Tuning a nanobody against a DUF2280 protein

The target is a DUF2280 domain-containing protein from Sphingomonadaceae, or possibly one domain of it: MAELSNDAKLAIVQGLARFSTPAEVVVMVKDEFGIETTVQQVRTYNPDHPKFEAGEKWRTIFQAVRKAYLEDISAIPIASQAFRLNALQKNYD

The starting nanobody is: QVQLQESGGGLVQPGGSLRLSCAASGSFINISESGWYRQPPGKQREWVATITRSGYTFYADSVKGRFAISRDNAKNTVYLQMNDLKPEDTAVYYCNAEINGIESWGQGTQVTVSS

Co-folded model of the target and the binder:
Amino acid sequence: MAELSNDAKLAIVQGLARFSTPAEVVVMVKDEFGIETTVQQVRTYNPDHPKFEAGEKWRTIFQAVRKAYLEDISAIPIASQAFRLNALQKNYD
Amino acid sequence: QVQLQESGGGLVQPGGSLRLSCAASGSFINISESGWYRQPPGKQREWVATITRSGYTFYADSVKGRFAISRDNAKNTVYLQMNDLKPEDTAVYYCNAEINGIESWGQGTQVTVSS
């Protein structure tokens, strides 16, 4: 199994923090990084999941991204095209 | 192949400041994600700060508001500005970076905060 790069770990955490499902994250990691992962592996990066193992760095990043995301959707009308695209397709940069 | 070298450590009084540098040397350098870790005396290494490729920054709760990470891509250097230093910040500070797809660590620089 290929070791996840820090860029891939960051993408996983950002996706989960913005409410992508683990299955969507598995697809994104394969598409962007060429790495096969599993839903079980991805869930270890979610601090809200009982199997969280990633540590303080990734918890802190997750929480910061989640907070920023929730603040954005609270401040911006739900009809925002950029918001929907960001939530579904482009927040992995 | 690519080497990281920390500098800027030393002895400082509580409330003082230090700026750590981590310079990457070698051929054609593409730094993606980088950060700082520290190992206090007799304790495990702990995460301090991260800066992403796009420039977003993240900090451990224990340093938030006092430390600032930045990067200068032209110089292939990552910085840690440490302000309002406290005795509990005493540690060996290591920079870490993913460069050309390979994770690299520096040798460490000692920071001692003591009156």

Residues are numbered sequentially along each chain, without an antibody scheme. All structures and outcomes here are computed, and none has been measured.

The target's site is mostly helical. One part includes Asn6, Asp7 and Leu10, with Ser5 in the adjoining loop; the other includes Glu56, Lys57, Thr60, Ile61 and Ala64. The nanobody meets it with all three CDR loops and with framework residues Tyr37 and Trp47. Each variant is a mutation of the reference, the best design so far, and is compared with it.

1. Binder Tyr59, in CDR2, only grazes target Thr60. What does Y59L do? Result: Predicted binding is about the same, and the reference stays. Leucine grazes Thr60 too, so the ring seems to add little at this edge of the interface.

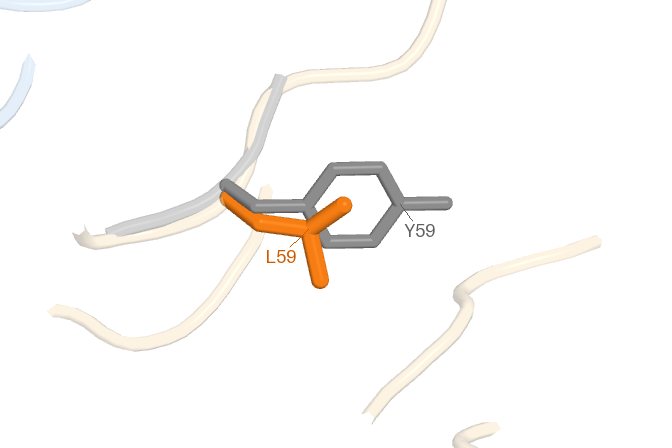
Y59L, with no target residue near enough to draw; close-ups show the old side chain in gray, the new in orange and target residues in blue. Each close-up shows one of several predicted models, with close polar atoms joined by dashes; only those that persist from model to model count as bonds in the text.

2. Binder Phe58, in CDR2, rests against target Ile61 and Ala64. How does F58L fare? Result: The variant is predicted to bind worse and is dropped. It cannot be placed on the target with confidence. Leucine is still hydrophobic, but may cover this patch less well than a flat ring.

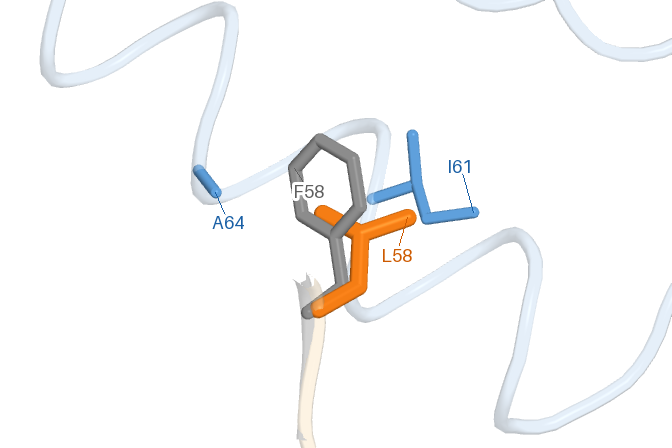
F58L laid onto the earlier design's pose, with target Ile61 and Ala64.

3. Binder Thr50, in CDR2, lies against target Lys57. What follows from T50H? Result: The mutation is predicted to diminish binding, so threonine stays. No reliable pose emerges, perhaps because histidine needs more room than there is beside the lysine.

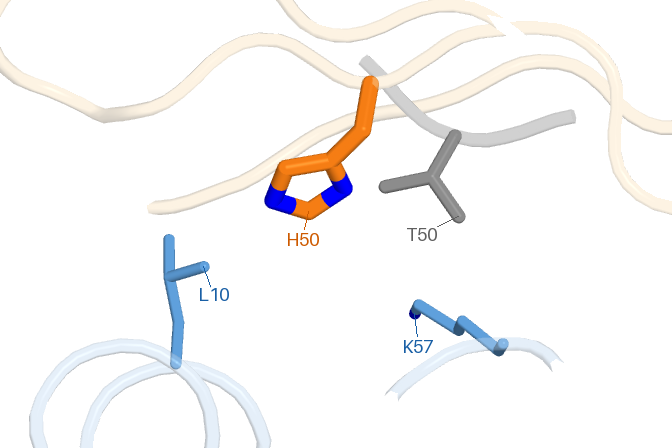
T50H with target Leu10 and Lys57.

4. How does F58W change the binder's fit where Phe58 meets target Ile61 and Ala64? Result: Tryptophan is predicted to bind worse and is set aside. The pose becomes uncertain. Aromatic character alone appears insufficient, and the double ring may be too broad.

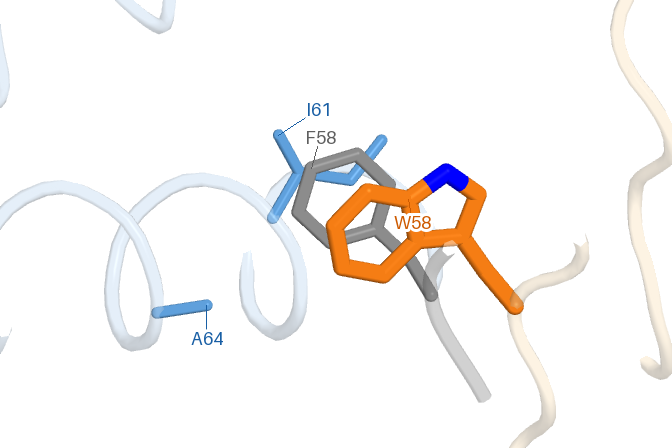
F58W with target Ile61 and Ala64.

5. Binder Glu33, in CDR1, touches and hydrogen-bonds to target Asn6 and forms a salt bridge with Lys57. What is the effect of E33D? Result: The variant is predicted to bind about as well, leaving the reference unchanged. Aspartate keeps all these contacts, so the shorter acid apparently reaches far enough in this pose.

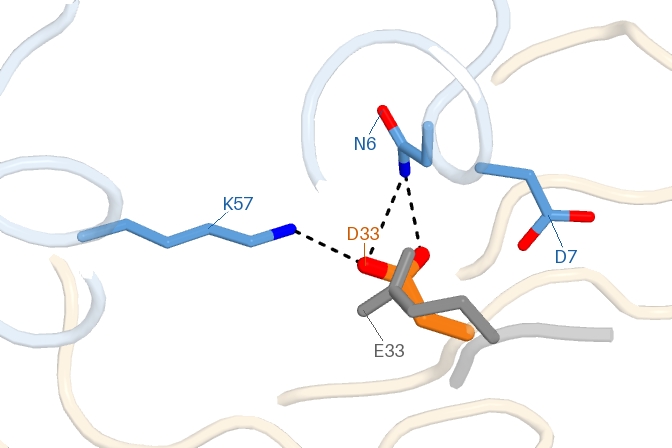
E33D with target Asn6, Asp7 and Lys57.

6. Binder Glu98, in CDR3, leans on target Ser5, hydrogen-bonds to the backbone of Asn6 and sits near the similarly charged Asp7. What happens with E98A? Result: The mutation is predicted to boost binding, and this variant becomes the reference. Alanine merely brushes Asp7. Binder Ser32 gains a hydrogen bond to Asp7 and binder Asn96 gains one to Asn6, while binder Arg53 loses its salt bridge with Asp7. Relief of repulsion between the two acids probably outweighs the lost contacts.

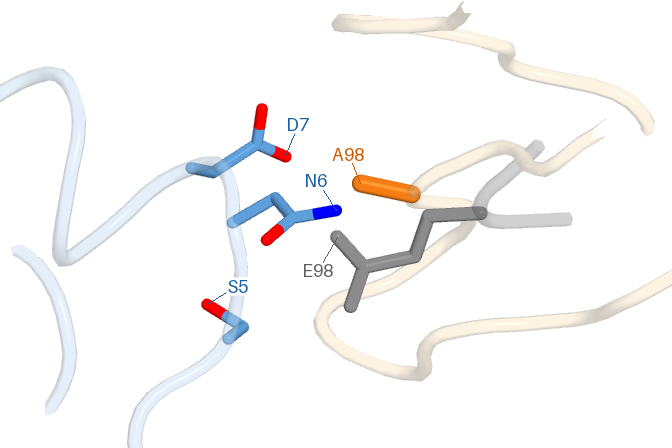
E98A with target Ser5, Asn6 and Asp7.

7. In the new reference, binder Phe58 still covers target Ile61 and Ala64. How does F58V compare? Result: Valine is predicted to bind far worse and is not kept. The complex has no dependable arrangement. A short, branched side chain probably cannot span the patch.

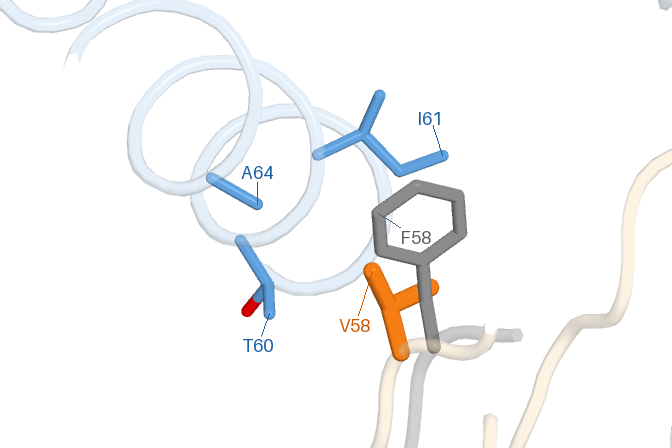
F58V with target Thr60, Ile61 and Ala64.

8. Binder Ser32, in CDR1, hydrogen-bonds to target Asp7. What does S32D bring? Result: The change is predicted to diminish binding, and serine remains. The new aspartate presses against Asp7 without the hydrogen bond. Pairing two negative charges is the likely cost, mirroring E98A.

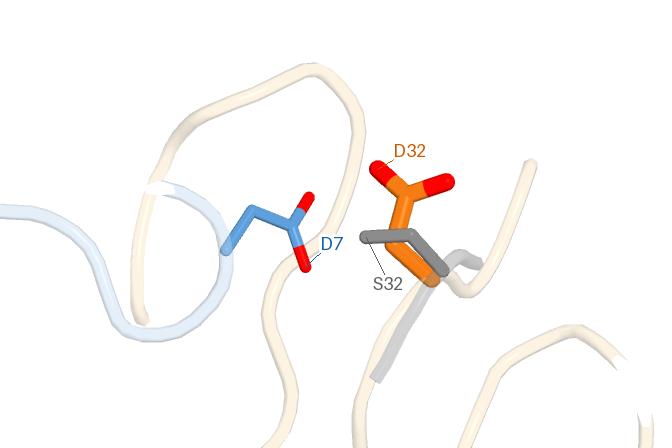
S32D with target Asp7.

9. Binder Thr52, in CDR2, makes slight contact with target Leu10. What comes of T52G? Result: This variant is predicted to bind much worse and is discarded. No convincing pose is found. So light a contact hardly explains the loss; threonine may also help hold CDR2 in shape.

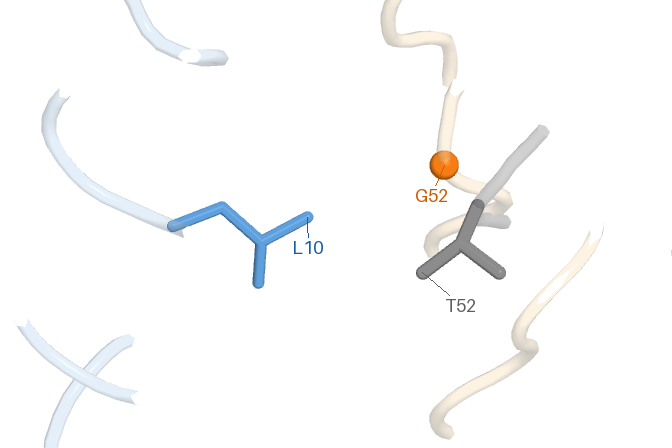
T52G with target Leu10.

10. Binder Gly101, in CDR3, has no persistent contact with the target. How does G101N perform? Result: Asparagine is predicted to diminish binding, so glycine is retained. It makes no lasting contact either, and the contacts leave the outcome unexplained. The loop may favor a backbone shape that glycine adopts more easily.

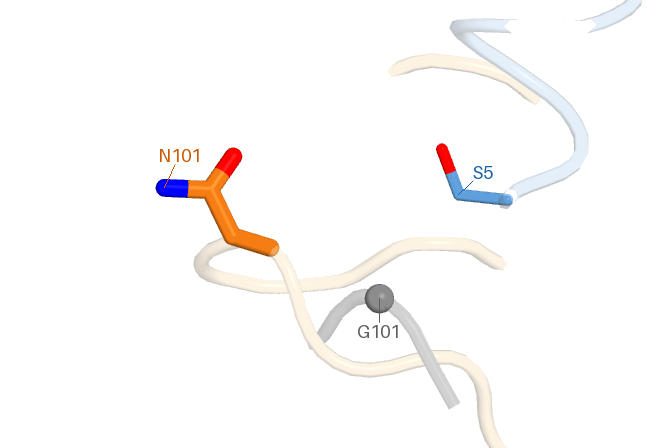
G101N with target Ser5.

11. Binder Thr50 still sits against target Lys57. What does T50Y do there? Result: The variant is predicted to bind far worse and is rejected. Its placement is uncertain, as with histidine. Both results suggest that this position has too little space for a ring.

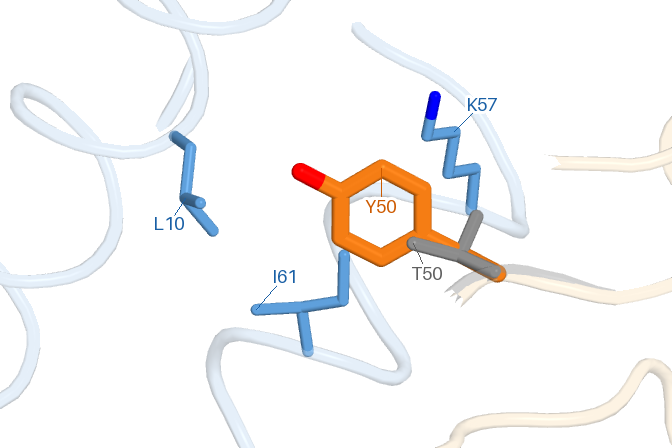
T50Y laid onto the earlier design's pose, with target Leu10, Lys57 and Ile61.

12. Binder Glu103, in CDR3, just reaches target Asn6. What is the outcome of E103A? Result: The mutation is predicted to diminish binding sharply, and glutamate stays. The variant lacks a trustworthy pose. The faint contact does not account for this, though the long polar side chain may help position CDR3 beside Asn6.

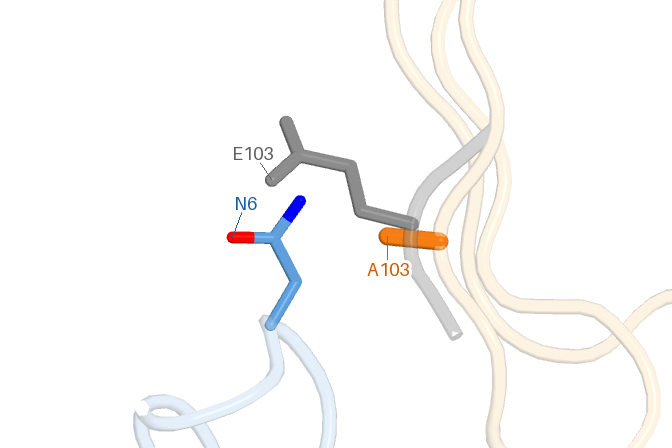
E103A laid onto the earlier design's pose, with target Asn6.

13. What happens when F58M puts methionine in place of the binder ring that lies on target Ile61 and Ala64? Result: Methionine is predicted to bind much worse, and the reference holds. Again the pose is unresolved. A flexible hydrophobic chain seems a poor substitute for a rigid, flat surface.

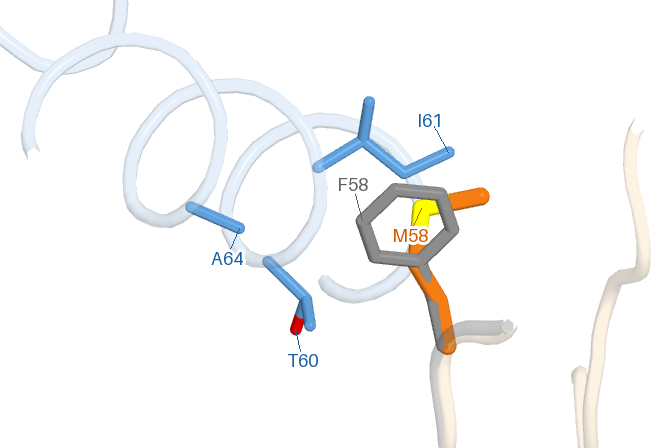
F58M laid onto the earlier design's pose, with target Thr60, Ile61 and Ala64.

14. Binder Thr52 lightly touches target Leu10. How does T52Y fare? Result: Tyrosine is predicted to diminish binding greatly and is dropped. The nanobody cannot be positioned reliably. Taken with T52G, this suggests a need for modest size, with glycine offering too little support and tyrosine crowding the interface.

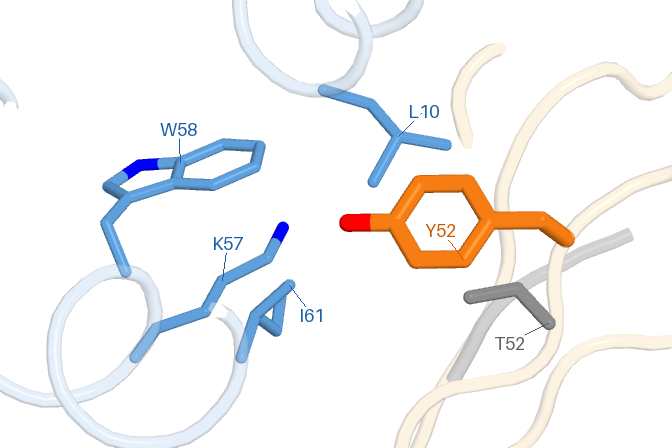
T52Y with target Leu10, Lys57, Trp58 and Ile61.

15. F58Y adds a hydroxyl to binder Phe58, which rests on target Ile61 and Ala64. What is its effect? Result: The variant is predicted to bind better and becomes the reference, now carrying E98A+F58Y. Tyrosine lies on the same two residues. Of the replacements tried, only it keeps the single six-membered ring, which probably preserves the fit. The contacts do not show why the hydroxyl helps.

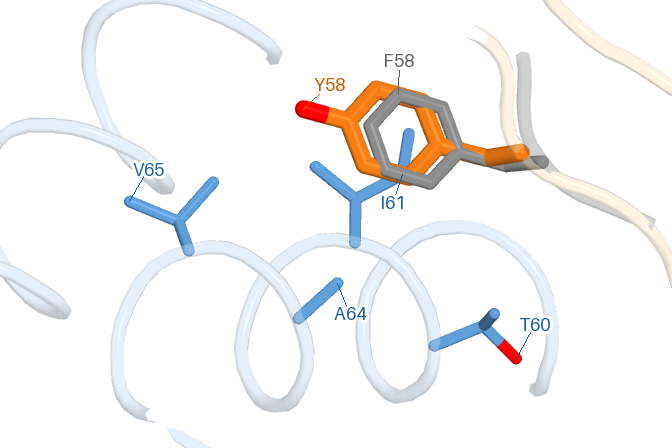
F58Y with target Thr60, Ile61, Ala64 and Val65.

16. Binder Glu33 keeps its contacts with target Asn6 and Lys57, and now also hydrogen-bonds through its backbone to Asp7, whose negative charge is close by. What does E33D do in this setting? Result: It is predicted to bind far worse, so glutamate stays. No credible pose remains, although the same mutation was neutral in the starting design. In the adjusted interface, the longer side chain may be needed to reach Lys57 while keeping its charge clear of Asp7.

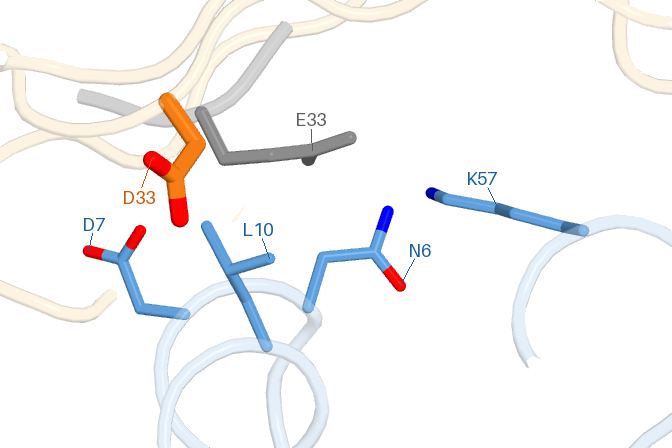
E33D with target Asn6, Asp7, Leu10 and Lys57.

17. Binder Ile99, in CDR3, makes no consistent contact with the target. What does I99G change? Result: Glycine is predicted to boost binding and is carried forward. It only skims target Asp7, but other contacts shift. Binder Glu33 now touches Leu10, binder Tyr37 hydrogen-bonds to Asn6, and binder Ala98 rests against Asn6. The hydrogen bonds to Asp7 from binder Ser32 and the Glu33 backbone are lost. Glycine's freedom plausibly lets CDR3 settle differently around Asn6 and Asp7.

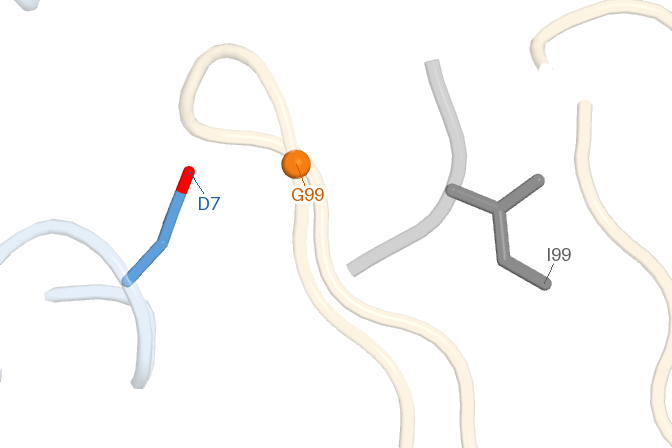
I99G with the old binder laid onto the new pose, beside target Asp7.

The best design overall carries F58Y+E98A+I99G. It is predicted to bind far better than the start, and its interface is modelled with confidence: QVQLQESGGGLVQPGGSLRLSCAASGSFINISESGWYRQPPGKQREWVATITRSGYTYYADSVKGRFAISRDNAKNTVYLQMNDLKPEDTAVYYCNAAGNGIESWGQGTQVTVSS

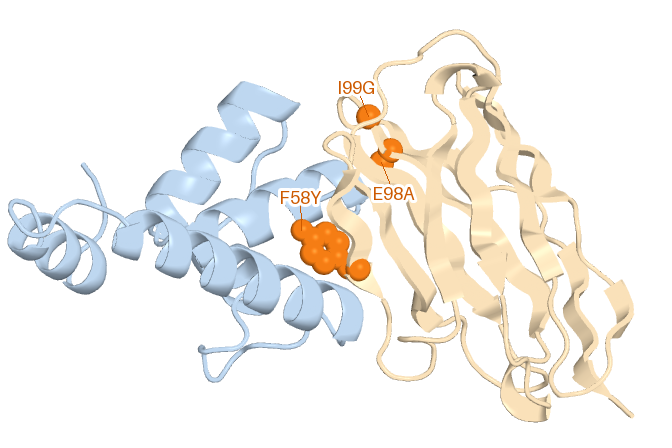
The final complex, with the target pale blue, the binder pale orange and side chains that differ from the start as orange spheres.

Against this target, the predictions favor polar partners around Asn6, Asp7 and Lys57, and a flat ring over Ile61 and Ala64. Target Asn6 forms hydrogen bonds with binder Tyr37, Asn96 and Glu103, the last of which also leans on Ser5. Target Asp7 is met by the backbone of binder Asn100 and Gly101, in a loop that does best with alanine at 98 and glycine at 99 and 101. Target Lys57 takes a salt bridge from binder Glu33 and a hydrogen bond from Tyr37. Binder Trp47 covers target Glu56, Lys57 and Thr60, though neither it nor Tyr37 is varied here. Binder position 58 favors tyrosine, then phenylalanine, and positions 50 and 52 favor threonine over the alternatives tried.

The predictions disfavor acids at binder positions 32 and 98, beside target Asp7, along with rings at 50 or 52, glycine at 52, and aliphatic chains or tryptophan at 58. They also favor keeping binder Glu33 and Glu103 at full length.